Mutations in a nanobody modeled against a SpoVT-AbrB domain-containing protein

A loop phenylalanine of the target, a SpoVT-AbrB domain-containing protein, dominates the site, surrounded by side chains of a 116-residue nanobody. All structures are models of this pair, and the binding outcomes are predicted from them, not measured.

Target sequence: MVVEAFSKVTTNYVVTIPTAIRKAYPMTMGDIMRVSIAKNGNEPALKLVKAYARVSPTRVLSVDPQNAERPLQFEFEDFATVSRNYRMKIPAKLLRHFPVSPGDIVKFIYDENEKVIKVIRSQ

Starting binder: EVQLVESGGGQVETGGSLRLSCQASGSTSDIFLSAWFRQRPGKEREFVATIFNGGVFTTYGSSVKGRFTISRDNAKSTVYLQMNSLKPEDTAVYYCYALHSLRSSWGQGTQVTVSS

Predicted complex (target, then binder):
Amino acid sequence: MVVEAFSKVTTNYVVTIPTAIRKAYPMTMGDIMRVSIAKNGNEPALKLVKAYARVSPTRVLSVDPQNAERPLQFEFEDFATVSRNYRMKIPAKLLRHFPVSPGDIVKFIYDENEKVIKVIRSQ
Amino acid sequence: EVQLVESGGGQVETGGSLRLSCQASGSTSDIFLSAWFRQRPGKEREFVATIFNGGVFTTYGSSVKGRFTISRDNAKSTVYLQMNSLKPEDTAVYYCYALHSLRSSWGQGTQVTVSS
């Protein structure tokens, strides 16, 4: 099953993770996502996977060692926190390799078989 | 499973040019992004350039933009870095890098020395 939904990039390079995506890939405020440069055909994309889950106001726990404790791939990965209202700031260093501007529309794609969220530029 | 071998390094005077090559072998079909990084003496490894598998989308570090050009030859599984207008601060070990769906691969590095 593949779920798709859209989000607009704000002036601070923040996106809201769409409700349809969150129903298929549950998350909560304070979860930490591993964000990686990926591809969609011949174009850049982002891959998002939950690395750490928020379990209390001051603590997070590793969800999966491969997604949490593996060293970040230099230049092409970073962590991003799911904040209030399921917003997430696109990490600044990744914008070089996933160029979007405020006002642009991005598409979130969740493929149940891969169990990761992919974000692509819509236009 | 992917092996990367750099070549083309050497010594050159300020203002000169060099062309680095990075040949990939093994399971290369999954590579979607290739890149060059460099490590200057006493510094951390830093980003130089990227090229996506389609060959059209490229990015550069600010210190090399306009002077360096990354390119690829898909038939040869080879990525190039054309380095023009070289400066002493470009002296470094240059590493080839390939990113594929589940992992990344690094070359062993090739030395570039730019003399005054």

Numbering is sequential along each chain and follows no antibody scheme. Initially, target Phe76 meets binder Leu33 in CDR1, Phe37 in the framework, Thr50 in CDR2, and Tyr97 and Leu99 in CDR3. Each mutant derives from the template, the best binder so far.

With p.Phe32Glu, p.Thr50Tyr, p.Thr59Asn and p.Tyr97His, predicted affinity falls sharply. In the template, binder Phe32 lies against target strand residues Ile37, Ala38 and Lys39. Glutamate may cover them poorly, and tyrosine at binder position 50 may crowd target Phe76, but the mutant has no reliable pose to confirm this.

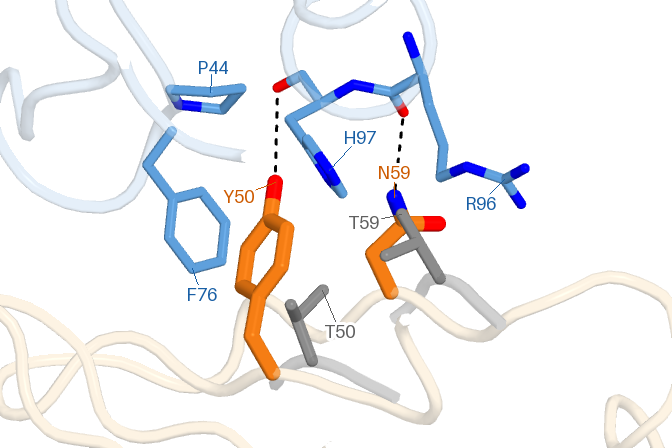
Mutations p.Thr50Tyr and p.Thr59Asn, with old side chains gray, new ones orange, and target Pro44, Phe76, Arg96 and His97 blue. Only one of the repeated predictions is pictured each time, with dashes for its possible hydrogen bonds; some don't hold up in repeat predictions, and the text doesn't count them.

Modeling indicates that p.Gly54Leu, p.Thr59Ile, p.Leu99Met and p.Ser104Asn together weaken the interface. Binder Thr59 rests on target helix residue Arg96 and hydrogen-bonds to neighboring His97. Isoleucine lacks the hydroxyl, a plausible cost, although the new contacts are uncertain.

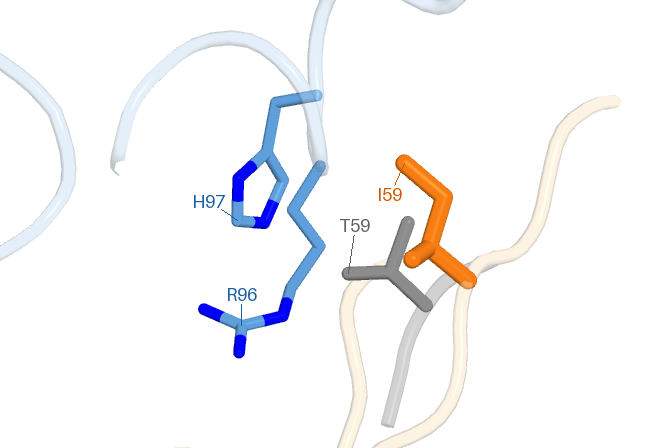
Mutation p.Thr59Ile with target Arg96 and His97.

The combination of p.Leu33Lys, p.Phe52Asn, p.Tyr97Ile and p.Ser104His reads as a large loss for predicted binding. Polar side chains replace binder Leu33, on target Phe76, and binder Phe52, on target Ile37 and Pro44. Lost hydrophobic contact is a possible cause, though the mutant cannot be placed confidently.

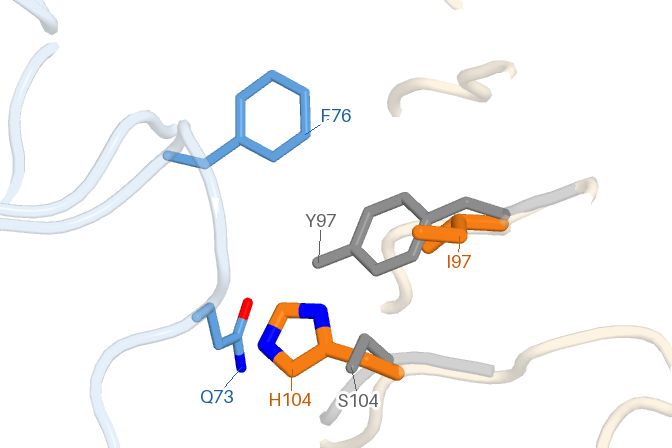
Mutations p.Ser104His and p.Tyr97Ile, overlaid on the template pose, with target Gln73 and Phe76.

For the mutant carrying p.Gly54Asp, p.Phe57Thr and p.Leu99Phe, computed affinity is far lower than the template's. Binder Phe57 normally leans on target loop residues Pro44 and Pro99. Proline rings pair well with aromatic faces, which threonine cannot supply, but no dependable pose tests this explanation.

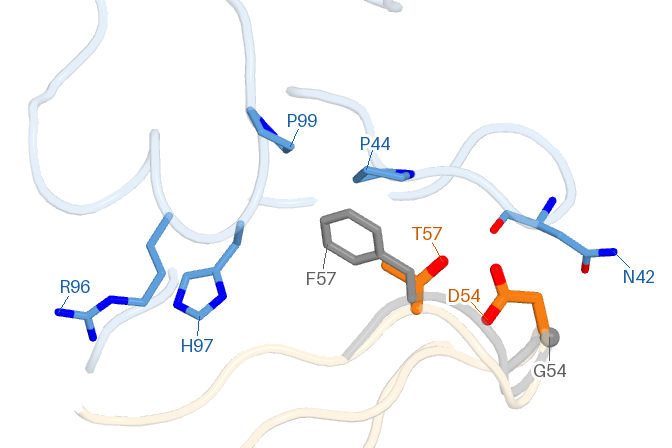
Mutations p.Phe57Thr and p.Gly54Asp, overlaid on the template pose, with target Asn42, Pro44 and Pro99.

Assessed against the target, p.Gly54Asp, p.Phe57Thr, p.Leu99Asp and p.Ser104Thr give a large predicted loss in affinity. The geometry is again unresolved. Besides repeating the preceding CDR2 changes, this mutant puts a carboxylate where leucine met target Phe76, and burying that charge is probably costly.

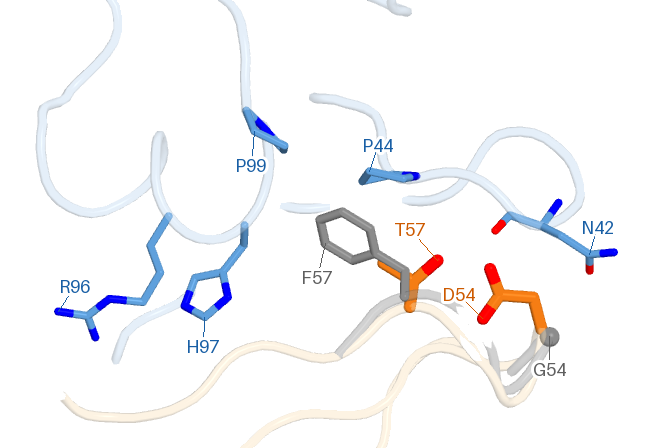
Mutations p.Phe57Thr and p.Gly54Asp, superimposed on the template pose, with target Asn42, Pro44, Arg96 and His97.

The modeled effect of p.Leu33Pro, p.Thr59Gln and p.Tyr97Trp is to destabilize the complex greatly, leaving no credible pose. Proline may distort CDR1 beside target Phe76. The hydrogen bonds from binder Thr59 to target His97 and from binder Tyr97 to target Gln73 are also at risk.

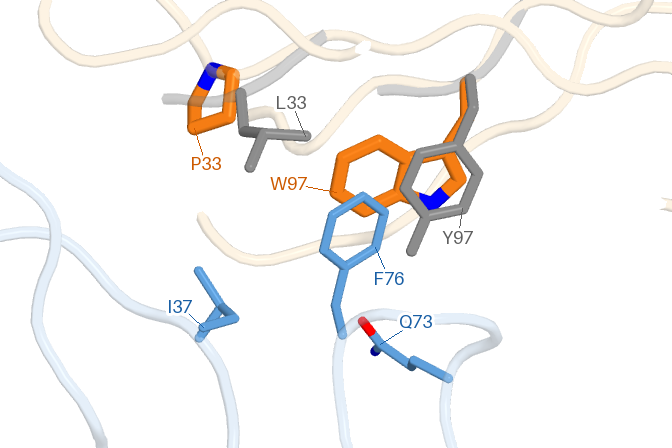
Mutations p.Tyr97Trp and p.Leu33Pro, overlaid on the template pose, with target Ile37, Gln73 and Phe76.

With p.Thr28Ile, p.Phe57Thr, p.Leu99Asp and p.Ser101Asn, expected affinity drops steeply. In the template, binder Thr28 makes no persistent contact and binder Ser101 only grazes target Lys47. Suspicion therefore falls on losing the binder's nonpolar Phe57 and Leu99, though the new arrangement is unknown.

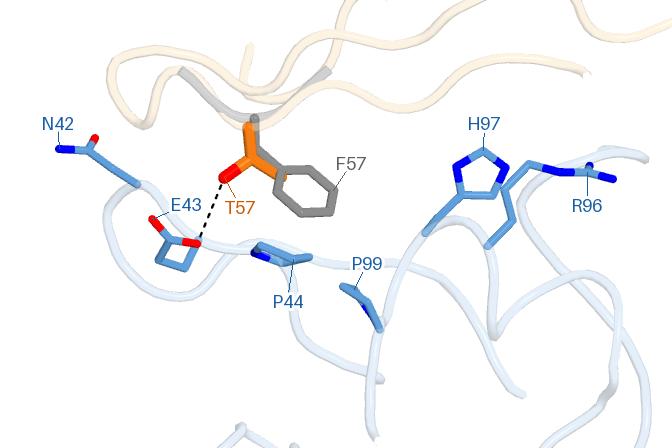
Mutation p.Phe57Thr with target Pro44, His97 and Pro99.

Modeling indicates that p.Phe32Trp, p.Leu33Trp and p.Gly54Asp severely weaken the interface. No trustworthy pose emerges. Adjacent tryptophans may overfill the space by target Ile37 and Phe76, or aspartate may be unwelcome near target Glu43.

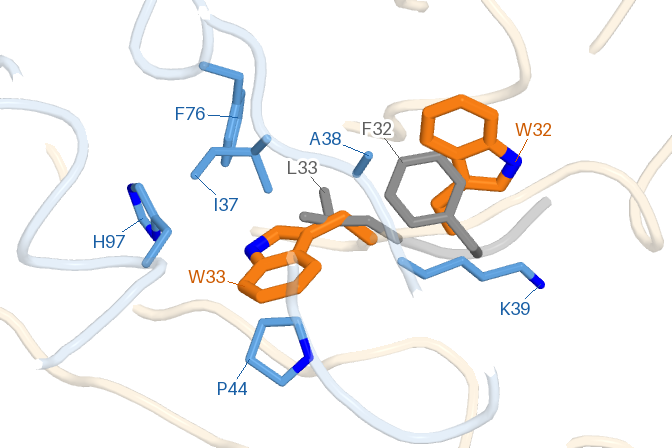
Mutations p.Leu33Trp and p.Phe32Trp with target Ile37, Ala38, Lys39 and Phe76.

Together, p.Phe52His, p.Phe57Arg and p.Thr59Ile amount to a large loss for predicted binding. The binder phenylalanines against target Pro44 become more polar residues, and the hydroxyl beside target His97 disappears. Without a settled pose, these possible costs cannot be separated.

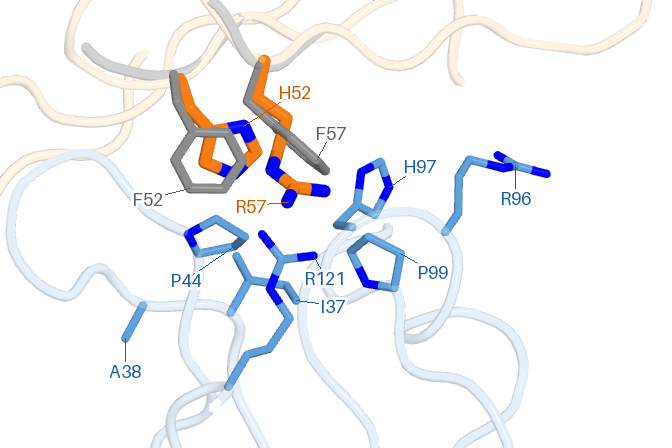
Mutations p.Phe52His and p.Phe57Arg, overlaid on the template pose, with target Ile37, Pro44 and Pro99.

For p.Phe52Ile, p.Gly54Phe, p.Tyr97Ile and p.Leu99Trp, computed affinity is far below the template's. Isoleucines replace binder rings that touch target Ile37 and Pro44 on one side and target Phe76 on the other. These branched side chains may fit poorly, but the model is too uncertain to assign blame.

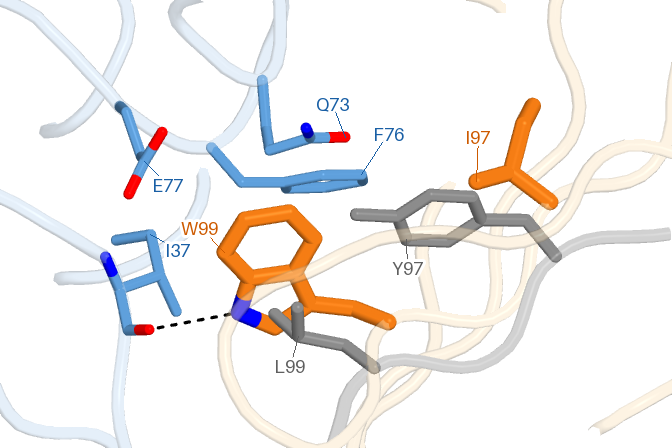
Mutations p.Leu99Trp and p.Tyr97Ile with target Ile37, Gln73, Phe76 and Glu77.

Assessed against the target, p.Gly54Phe, p.Phe57Tyr and p.Leu99Trp give a large predicted gain in affinity, and this mutant becomes the template. Where binder Gly54 only brushed target Asn42, phenylalanine spreads over target Lys39, Asn42, Glu43 and Pro44. Binder Tyr57 keeps target Pro44, trades target Pro99 for His97, and hydrogen-bonds to that histidine's backbone. Binder Trp99 retains target Phe76 and adds its neighbors Gln73 and Glu77, while binder Phe52 loses target Pro44.

Broader aromatic coverage of the target loops plausibly explains the gain, though no mutation is isolated. The preceding mutant also carries Phe54 and Trp99, so the accompanying changes evidently matter.

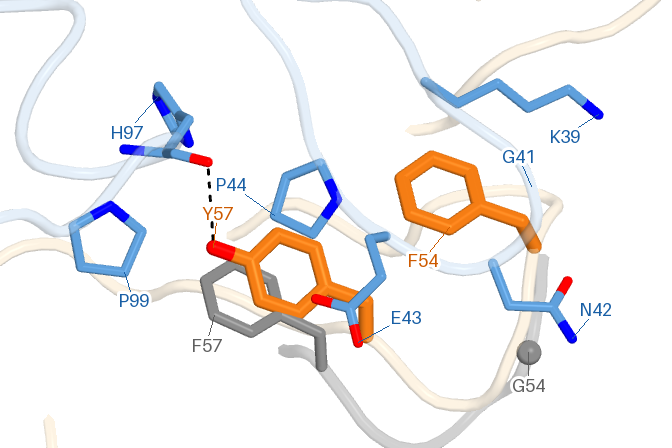
Mutations p.Phe57Tyr and p.Gly54Phe with target Lys39, Asn42, Glu43, Pro44 and His97.

The modeled effect of p.Ser101Asn, p.Leu102Phe and p.Ser104Val, all in CDR3, is to destabilize the complex. In the new template, binder Leu102 touches target Arg70 and binder Ser104 hydrogen-bonds to target Gln73. Phenylalanine finds no stable partner, and valine touches the glutamine without bonding. These losses may account for the result, since binder position 101 has no lasting contact either way.

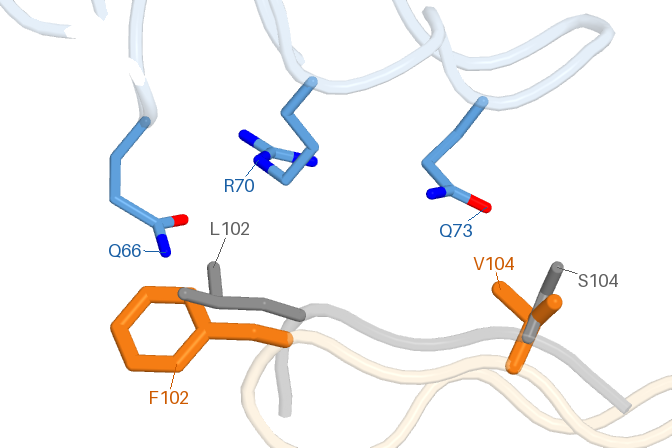
Mutations p.Leu102Phe and p.Ser104Val with target Gln66, Arg70 and Gln73.

With p.Phe32Trp, p.Phe52Leu and p.Tyr57Arg, predicted affinity falls sharply and the pose becomes indeterminate. Binder Phe32 and Phe52 both adjoin target Ile37, so reshaping them may spoil that fit. Arginine also removes the aromatic ring facing target Pro44 and His97.

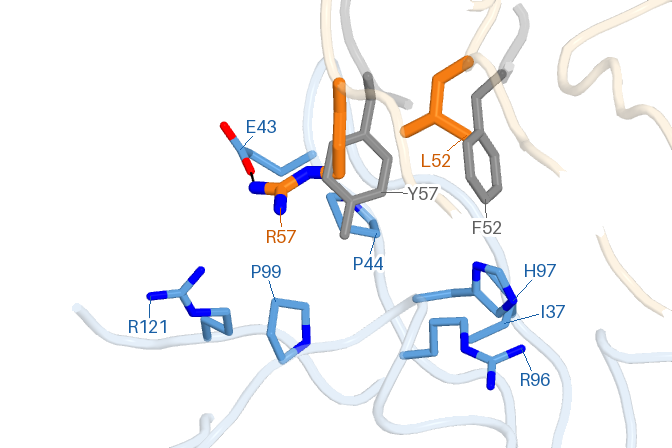
Mutations p.Tyr57Arg and p.Phe52Leu with target Ile37, Pro44 and His97.

Modeling indicates that p.Phe52Tyr, p.Tyr57Val, p.Thr59Arg and p.Ser104Asn greatly weaken the interface. Binder Val57 keeps target Pro44 but loses target His97. Binder Arg59 reaches target Pro99 and hydrogen-bonds to the target Arg96 backbone instead of His97. Binder Tyr52 adds target Pro44, and binder Asn104 preserves the bond to target Gln73. These contacts do not fully explain so large a loss, though the missing histidine bonds and a positive charge beside target Arg96 may contribute.

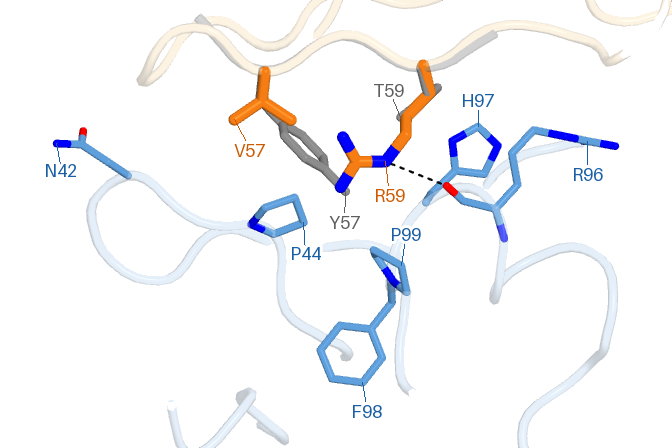
Mutations p.Thr59Arg and p.Tyr57Val with target Pro44, Arg96, His97 and Pro99.

The combination of p.Phe32Ile, p.Thr50Leu and p.Phe52Val reads as a large loss for predicted binding, with no convincing placement. Smaller aliphatic groups replace the binder rings around target Ile37, suggesting that hydrophobicity alone is insufficient there. Leucine could also crowd target Phe76.

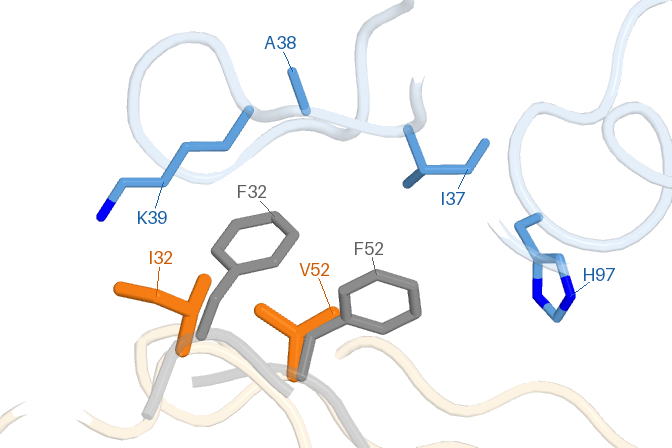
Mutations p.Phe32Ile and p.Phe52Val, overlaid on the template pose, with target Ile37, Ala38 and Lys39.

For p.Val56Pro, p.Tyr97Leu, p.Leu102Phe and p.Ser104Val, computed affinity is higher than the template's, and all four are carried forward. Binder Leu97 gives up the tyrosine's contacts with target Gln73 and Phe76 to meet target Phe74. Binder Phe102 now lies on target Ser36, Ala38 and Lys47, with its backbone hydrogen-bonded to target Arg70. Binder Val104 touches target Phe76 and bonds through its backbone to target Gln73.

Elsewhere, binder Thr50 leaves target Phe76 to bond with target His97, and binder Tyr57 loses its bond to that histidine. Binder Phe52 regains target Pro44, while binder Phe47 releases target Glu75. Because Phe102 and Val104 fare worse in the mutant containing p.Ser101Asn, context appears decisive. The smaller Leu97 may let CDR3 resettle, although a contribution from binder Pro56, which has no steady contact, cannot be excluded.

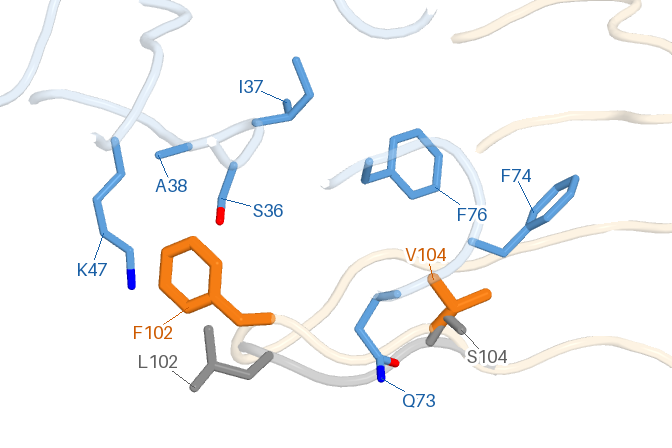
Mutations p.Leu102Phe and p.Ser104Val, with the old binder overlaid on the new pose, beside target Ser36, Ala38, Lys47, Gln73 and Phe76.

The modeled effect of p.Phe54Asp, p.Tyr57Thr and p.Val104Arg is to destabilize the complex severely. The binder loses rings that cover target Pro44 and gains a charge where valine met target Phe76. Poorer nonpolar packing is the likely cause, though the new contacts remain unresolved.

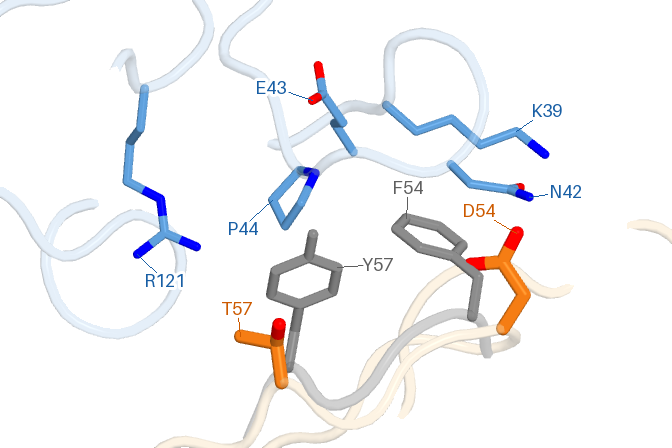
Mutations p.Phe54Asp and p.Tyr57Thr, overlaid on the template pose, with target Lys39, Asn42, Glu43 and Pro44.

The best design overall carries p.Gly54Phe, p.Val56Pro, p.Phe57Tyr, p.Tyr97Leu, p.Leu99Trp, p.Leu102Phe and p.Ser104Val. Its interface is modeled confidently, and its predicted binding is far better than that of the starting binder.

Final binder: EVQLVESGGGQVETGGSLRLSCQASGSTSDIFLSAWFRQRPGKEREFVATIFNFGPYTTYGSSVKGRFTISRDNAKSTVYLQMNSLKPEDTAVYYCLAWHSFRVSWGQGTQVTVSS

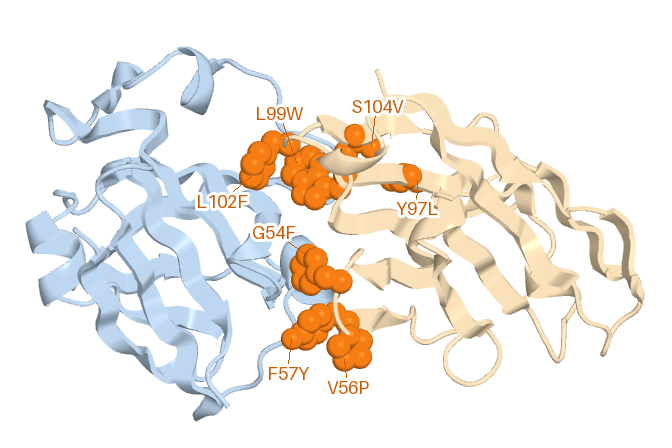
The whole final complex, with the target pale blue, the binder pale orange, and side chains that differ from the start as orange spheres.

For this target, the predictions favor a broad aromatic and nonpolar surface. Binder Phe32 and Phe52 cover the target strand at Ile37, while binder Phe54 and Tyr57 flank target Pro44. The target loop from Gln73 to Phe76 is served by binder Leu33, Leu97, Trp99 and Val104, with framework Phe37 and Trp106. Binder Phe102 extends coverage to the target strands, but only in the mutant also bearing Leu97 and Pro56. At target Arg96 and His97, the favored binder keeps Phe47 and the small hydrogen-bonding residues Thr50 and Thr59.

The predictions disfavor mutants that remove the rings at binder positions 32, 52 or 57, replace binder Thr59, enlarge positions 32 and 33 together, or introduce charge at these packing sites. Every mutant combines several changes, so these preferences apply most securely to combinations.